Researcher: The target is a DUF7344 domain-containing protein from Halovivax, possibly just one domain of it: MNPHITHSSRRRTDPDLPVSVALETLSNEWRRRTLSLLSGHEMMTVDELAEALAVEGGDLPAETLHLELHHCHLPKLADAGLVRYDAERHRVHARTHSGELDSLLEAVRASDRVA

The starting minibinder is: SFSFFSSDDENLKTILKILLQLIRLLAQGGGKFINIFIQVFRVAEEEFKDSEEFQKFKKELIEYLEEHGKNSEELRKVLEEIR

Here is the predicted structure of the unmutated complex.
């Protein structure tokens, strides 16, 4: 008996995200800030995420950020395996990272704070 | 290569900031950052091999590692890999 998930999530030894793809995905500040916000939460709705980003940045309204998150940033983050995005329910789930990817994400968050 | 990067200057600056932060973490005894530093460095080297700014960074980085690798196994290991 097994659950019929259309994707494999048991990938503890997968070759992992190439560092070049991770760096590409992390080149955008909205995607980096999204990962930072999720580090304190198991799940956020897209509306919650957009509101938090709008308060931090102040340049784009939350409604605009919601659309960009839904159509661009969250799909890119999910394709890279950095989040799990339920586009139908507009929910973003944190993913646990280990090994070298976790170390990269730690360094990236620290480099953003040094401004 | 990094086809999604919109500007070589912006991409280079971002990667150099990450490398500098990784060096700081390595200097604090963070051995878990050795492999990811090398991987990020090799991505940067491949993408920016013709960049005068990257080559200057690389030269300065090697000088730093030669000076400080005497007292840090982590920095010595990185130096051996990127030299």
């Amino acid at each position: 008996m097994n659950p019929h998930i259309t994707h494999s999530s048991r990938r503890r030894t997968d070759p992992d995200l190439p560092v070049s793809v991770a760096l590409e995905t992390l080149s955008n500040e909205w995607r980096r800030r999204t990962l930072s916000l999720l580090s304190g939460h198991e799940m956020m709705t897209v509306d919650e995420l957009a509101e938090a980003l709008a308060v931090e940045g102040g340049d784009l309204p939350a409604e605009t950020l919601h659309l960009e998150l839904h159509h661009c940033h969250l799909p890119k983050l999910a394709d890279a395996g950095l989040v799990r995005y339920d586009a139908e329910r507009h929910r973003v789930h944190a993913r646990t990272h280990s090994g070298e990817l976790d170390s990269l994400l730690e360094a990236v968050r620290a480099s953003d704070r040094v401004a | 290569s990094f086809s999604f990067f919109s500007s070589d200057d912006e991409n280079l600056k971002t990667i150099l900031k990450i490398l500098l932060q990784l060096i700081r973490l390595l200097a604090q005894g963070g051995g878990k950052f050795i492999n990811i530093f090398i991987q990020v460095f090799r991505v940067a080297e491949e993408e920016f091999k013709d960049s005068e700014e990257f080559q200057k960074f690389k030269k300065e980085l090697i000088e730093y590692l030669e000076e400080h690798g005497k007292n840090s196994e982590e920095l010595r290991k990185v130096l051996e890999e990127i030299r």

Modeller: All structures and outcomes here are model predictions, untested by experiment.

Researcher: The first mutant changes binder glutamate 10 to glutamine and lysine 17 to methionine, both in helix 1. Glu10 has no steady target contact, and Lys17 grazes target Ser111. What happens?

Modeller: The pair is predicted to stabilize the complex and becomes the current lead. Gln10 brushes target Ser27, while Met17 lightly touches target Arg32 and Ser111. Removing a positive charge near that arginine may help, but neither substitution can be credited separately.

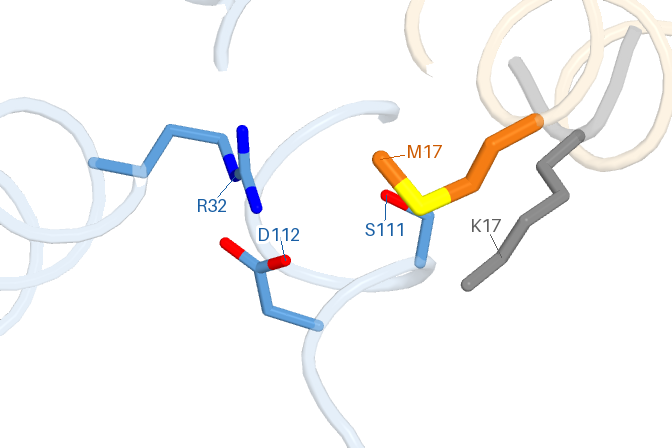
Lysine 17 to methionine, with the old side chain gray, the new one orange, and target Arg32, Ser111 and Asp112 blue. Throughout, dashed lines are the polar contacts of just the one model drawn; some don't hold up in repeat predictions, and the text doesn't count them.

Researcher: In helix 2, binder Lys32 forms a salt bridge with target Glu106. What about lysine 32 to arginine?

Modeller: It is predicted to be tolerated, with no gain, so lysine stays. Arginine makes the same bridge, suggesting that either positive side chain serves.

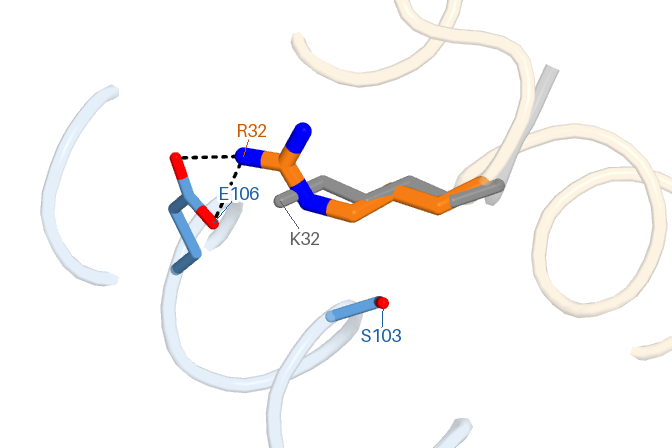
Lysine 32 to arginine, near target Ser103 and Glu106.

Researcher: And threonine 14 to leucine, in helix 1, where the threonine rests against target Ser27?

Modeller: That comes out behind in the prediction. Leucine still meets Ser27, and binder Met17 gains contact with target Val114, so the contacts don't explain the setback.

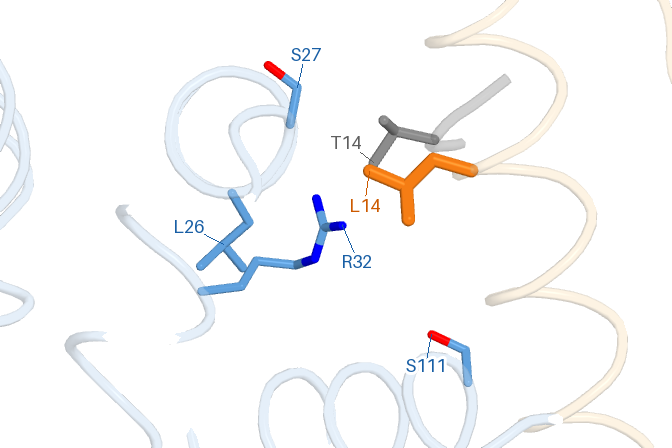
Threonine 14 to leucine, with target Leu26, Ser27, Arg32 and Ser111.

Researcher: Nearby, binder Asn11 hydrogen-bonds to target Ser27. How does asparagine 11 to leucine fare?

Modeller: It is more likely to bind, by the model, and joins the first two substitutions in the current lead. Leu11 gives up the hydrogen bond and lies against target Leu23. Covering that nonpolar side chain is probably worth more than a polar bond that water can replace.

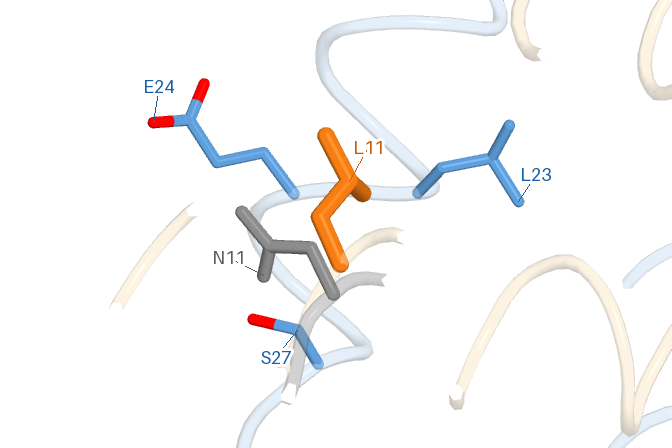
Asparagine 11 to leucine, beside target Leu23, Glu24 and Ser27.

Researcher: Suppose threonine 14 to leucine comes with asparagine 35 to arginine. The threonine touches target Ser27, and the asparagine, in helix 2, touches target Glu100.

Modeller: Together they are predicted to destabilize the complex. Leu14 reaches target Leu23, Leu26, Ser27 and Arg32, and Arg35 adds a salt bridge to Glu100, but binder Met17 loses target Arg32. Leu14 is the likelier culprit, given its earlier result.

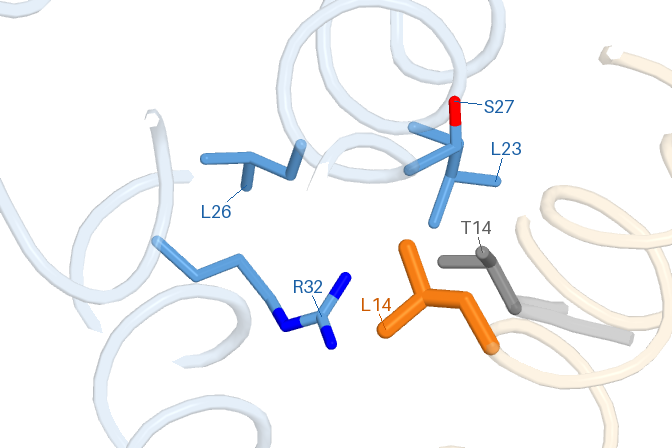
Threonine 14 to leucine, among target Leu23, Leu26, Ser27 and Arg32.

Researcher: Binder Gln21, in helix 1, lies across target Ala107, Ala110 and Ser111. What does glutamine 21 to leucine do?

Modeller: It is predicted to be damaging. Leucine keeps only Ser111, and binder Met17 loses its own contact with that serine. Glutamine's longer reach seems to suit this patch of small residues better than a branched hydrophobe.

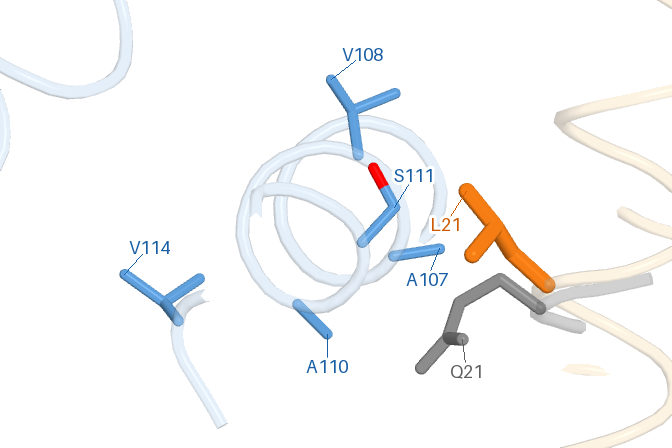
Glutamine 21 to leucine, facing target Ala107, Ala110 and Ser111.

Researcher: What of glutamate 45 to arginine, at a helix 2 position with no lasting target contact?

Modeller: The prediction is essentially unchanged, and the current lead stands. Arg45 also stays clear of the target, which probably explains why reversing the charge matters little. Elsewhere, binder Thr14 gains a hydrogen bond to the backbone of target Ser27.

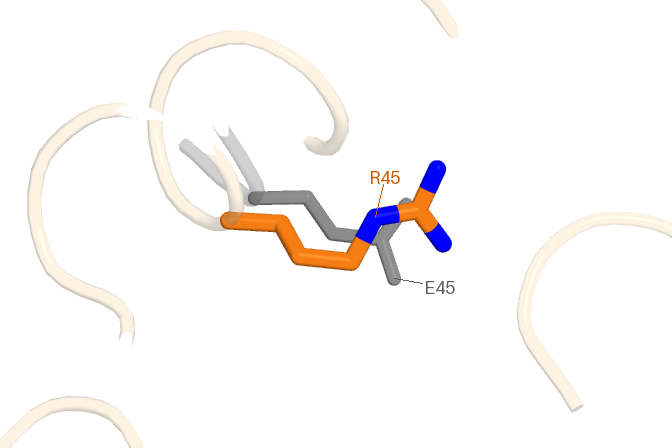
Glutamate 45 to arginine, with no target residue close enough to draw.

Researcher: Back at the contact with target Ser27, what about threonine 14 to asparagine?

Modeller: That is far less likely to bind, by the model. Asn14 hydrogen-bonds to the Ser27 backbone, but binder Leu11 loses target Leu23, and binder Met17 loses target Arg32 and Ser111. Threonine's compact shape may let its neighbours sit properly.

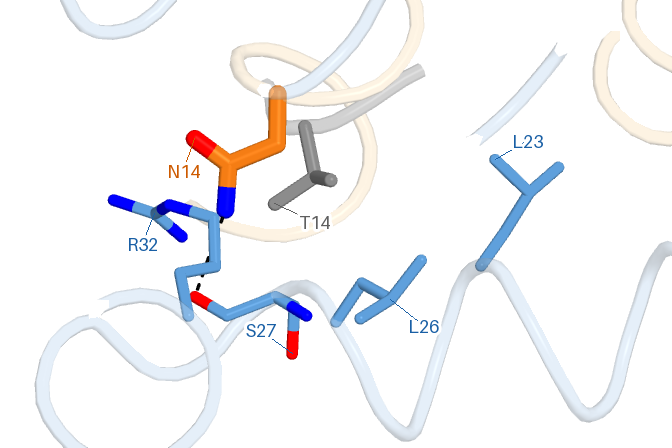
Threonine 14 to asparagine, near target Leu23, Leu26, Ser27 and Arg32.

Researcher: Next come lysine 32 to glutamate and glutamine 39 to valine, both in helix 2. The lysine pairs with target Glu106, and the glutamine leans on target Val19.

Modeller: The mutant comes out far behind in the prediction. Glu32 loses the bridge and only skims target Ser103, Val39 keeps Val19, and binder Met17 loses target Arg32. An acid near Glu106 is a plausible cause, though the valine may contribute.

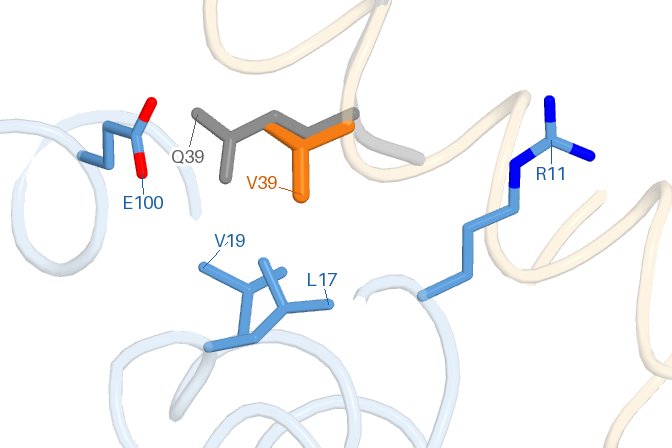
Glutamine 39 to valine, with target Arg11, Leu17, Val19 and Glu100.

Researcher: Binder Val40, also in helix 2, sits against target Leu23. And valine 40 to glutamine?

Modeller: It is predicted to destabilize the complex severely. Gln40 still touches Leu23, but the binder adopts a different pose. A longer, polar side chain probably fits poorly against this hydrophobic spot.

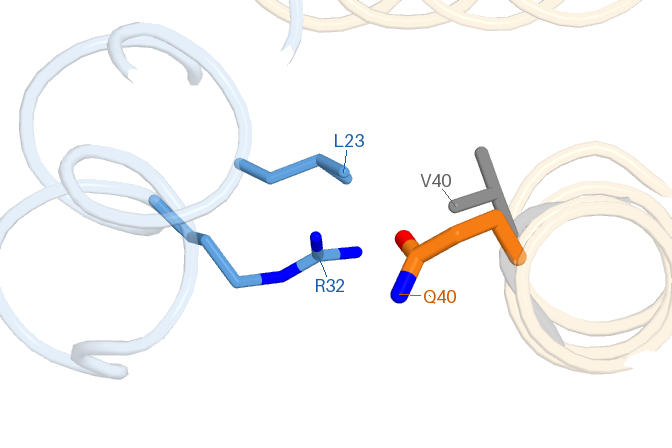
Valine 40 to glutamine near target Leu23 and Arg32, with the old binder laid onto the new pose.

Researcher: How about lysine 32 to arginine with asparagine 35 to arginine? The original residues meet target Glu106 and Glu100, respectively.

Modeller: It comes out level in the prediction and isn't kept. Binder Arg32 preserves the Glu106 bridge, and Arg35 adds one to Glu100. The cost of pulling charged groups away from water may cancel the extra attraction.

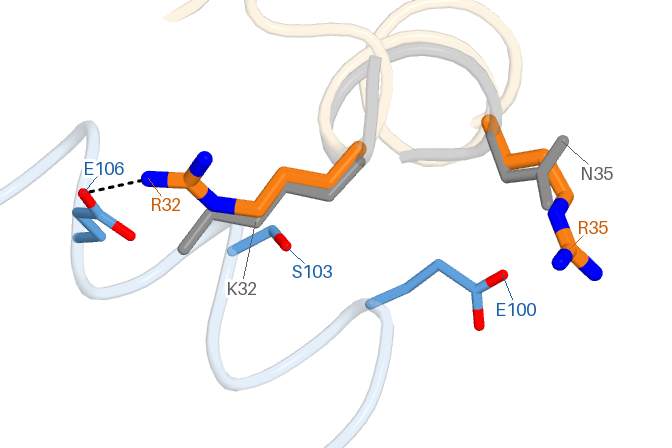
Lysine 32 to arginine and asparagine 35 to arginine, facing target Glu100, Ser103 and Glu106.

Researcher: Binder Leu25, in helix 1, covers target Ala107, and binder Gln39 touches target Val19. What follows from leucine 25 to arginine plus glutamine 39 to leucine?

Modeller: The pair is less likely to bind, by the model. Arg25 trades Ala107 for a salt bridge with target Glu106, Leu39 touches Val19 and target Glu100, and binder Met17 loses target Arg32. Lost nonpolar packing or leucine beside an acid could be responsible.

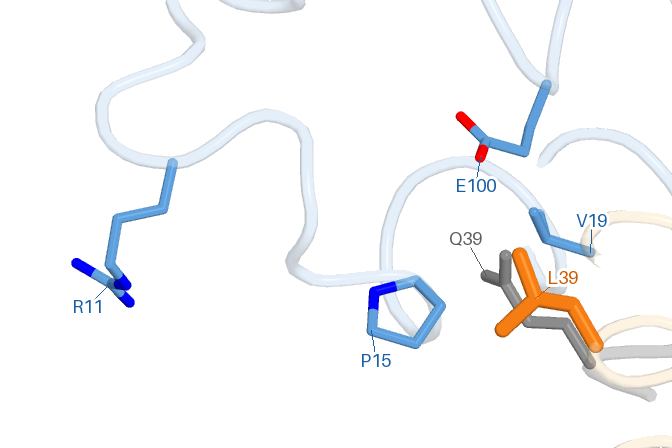
Glutamine 39 to leucine, near target Arg11, Pro15, Val19 and Glu100.

Researcher: And leucine 25 to arginine with threonine 14 to leucine, replacing the residues on target Ala107 and Ser27?

Modeller: That combination is predicted to be tolerated, without displacing the current lead. Leu14 contacts target Leu23, Leu26 and Ser27. Arg25 takes over target Glu106 from binder Lys32, and binder Met17 loses target Arg32. Leucine's earlier penalty seems to depend on context, though the contacts don't show why.

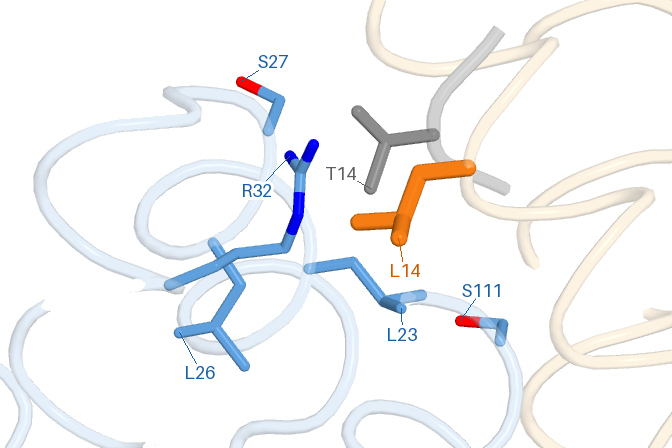
Threonine 14 to leucine, beside target Leu23, Leu26, Ser27 and Arg32.

Researcher: Consider leucine 26 to isoleucine with lysine 32 to arginine. The leucine, in helix 1, has no steady target partner, while the lysine bridges to target Glu106.

Modeller: The mutant is about as likely to bind, by the model, and is set aside. Ile26 stays off the target and the bridge survives, as might be expected of conservative substitutions.

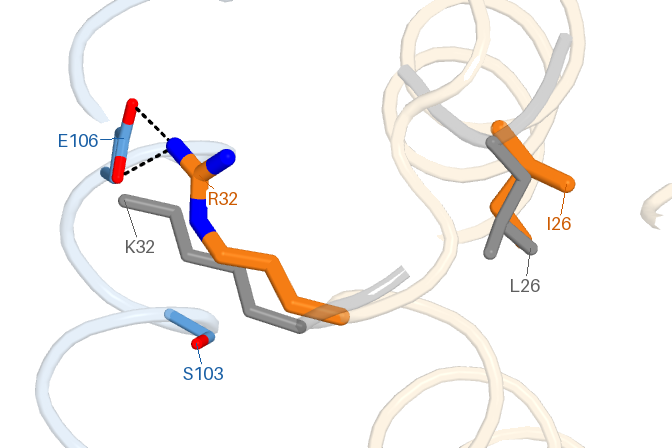
Lysine 32 to arginine and leucine 26 to isoleucine, with target Ser103 and Glu106.

Researcher: What about glutamine 39 to glutamate, at the contact with target Val19?

Modeller: Its predicted effect is neutral, so glutamine remains. Glu39 keeps Val19 despite bringing a like charge close to target Glu100. Preserving the side chain's shape may matter more here than its charge.

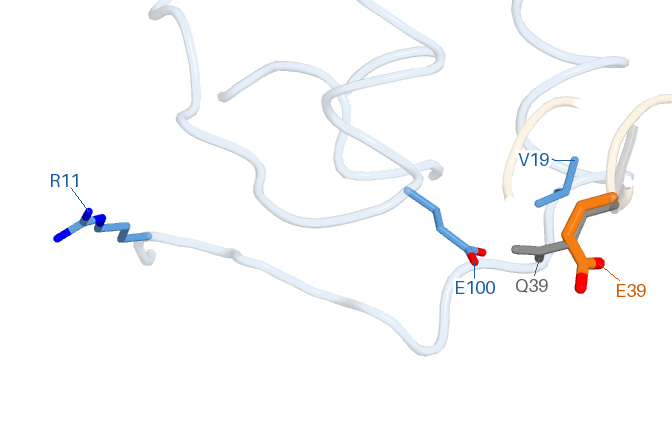
Glutamine 39 to glutamate, near target Arg11, Val19 and Glu100.

Researcher: Now take lysine 32 to serine and phenylalanine 33 to isoleucine. The lysine pairs with target Glu106, and the helix 2 ring lies over that glutamate and target Ser103.

Modeller: This is predicted to be highly damaging. Ser32 makes no steady contact, and Ile33 keeps only Ser103. Binder Met17 and Leu25 also lose target Arg32 and Ala107, respectively. Losing both bridge and ring probably loosens this region, but their shares can't be separated.

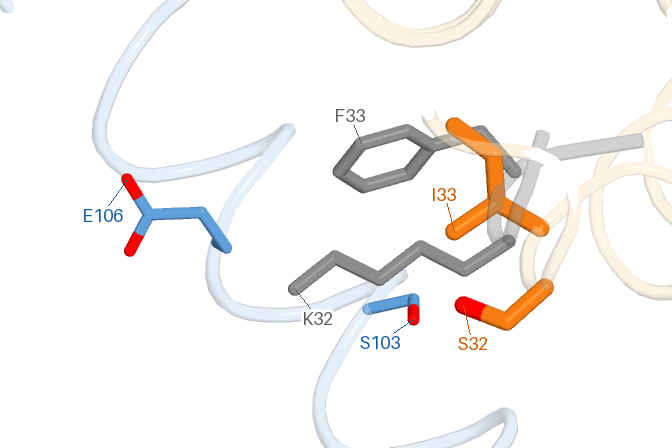
Lysine 32 to serine and phenylalanine 33 to isoleucine, by target Ser103 and Glu106.

Researcher: What about phenylalanine 33 to glycine with isoleucine 36 to methionine? The ring covers target Ser103 and Glu106, while the isoleucine, a helical turn along, nestles among target Val19, Glu100 and Leu104.

Modeller: The prediction puts it far behind. Met36 keeps those partners, but Gly33 hardly reaches Ser103. Binder Leu22 gains Ser103 and binder Lys32 bridges to target Asp102, while binder Leu25 loses target Ala107. Glycine probably leaves a gap and weakens the helix, though methionine may share the blame.

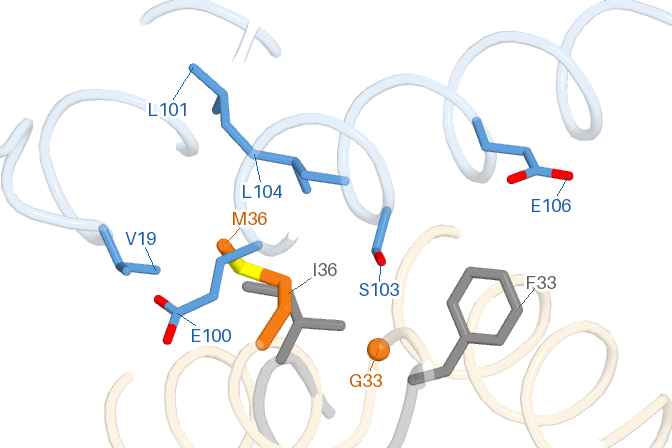
Phenylalanine 33 to glycine and isoleucine 36 to methionine, with target Val19, Glu100, Ser103, Leu104 and Glu106.

Researcher: And isoleucine 36 to arginine, in that same site among target Val19, Glu100 and Leu104?

Modeller: It is predicted to destabilize the complex greatly. Arg36 retains Glu100 and Leu104 and hydrogen-bonds to the Glu100 backbone and target Ser103, but loses Val19. Binder Ser6 also gains a hydrogen bond to target Ser27. These bonds apparently cannot repay placing a charge in a largely hydrophobic site.

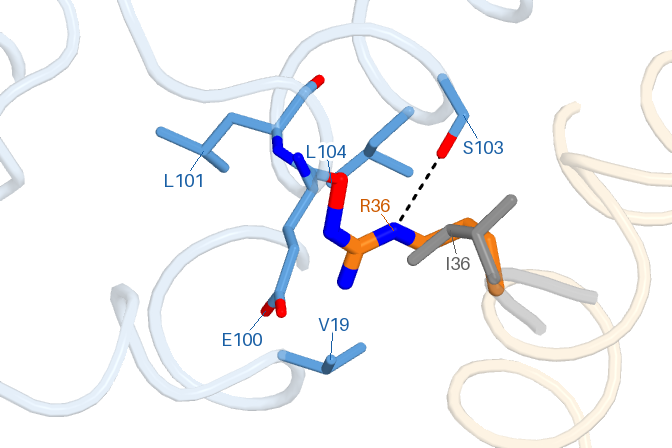
Isoleucine 36 to arginine, among target Val19, Glu100, Ser103 and Leu104.

Researcher: Which design is best overall?

Modeller: The one carrying glutamate 10 to glutamine, asparagine 11 to leucine and lysine 17 to methionine. It comes out far ahead of the start in the prediction, with a confidently modelled interface: SFSFFSSDDQLLKTILMILLQLIRLLAQGGGKFINIFIQVFRVAEEEFKDSEEFQKFKKELIEYLEEHGKNSEELRKVLEEIR

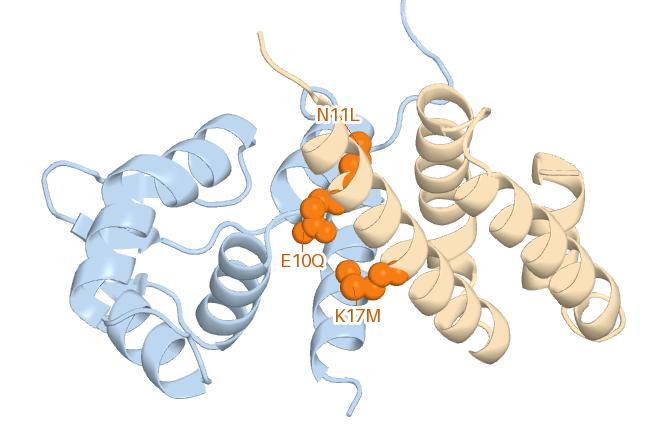
The final complex, with the target pale blue, the binder pale orange and the changed side chains as orange spheres.

Researcher: So what does this target want from a binder?

Modeller: The predictions favor nonpolar cover on its helices. Binder Leu11, Ile15, Val40 and Val43 gather around target Leu23, and binder Ile36 sits between target Val19 and Leu104. Binder Ile18, Leu22 and Leu25 cover target Leu104, Ala107 and Val108, although only position 25 among these is varied.

Around that core, they favor binder Thr14 against target Ser27, Gln21 across target Ala107, Ala110 and Ser111, and glutamine or glutamate at 39 by target Val19. With less certainty, since the evidence comes from paired substitutions, they favor Met17 near target Arg32, Phe33 over target Ser103, and a positive residue at 32 for target Glu106.

They argue against arginine at 36, glutamine at 40, asparagine at 14, leucine at 21 and, more tentatively, shrinking Phe33. Extra salt bridges and hydrogen bonds bring no reliable predicted gain, especially when they cost existing packing.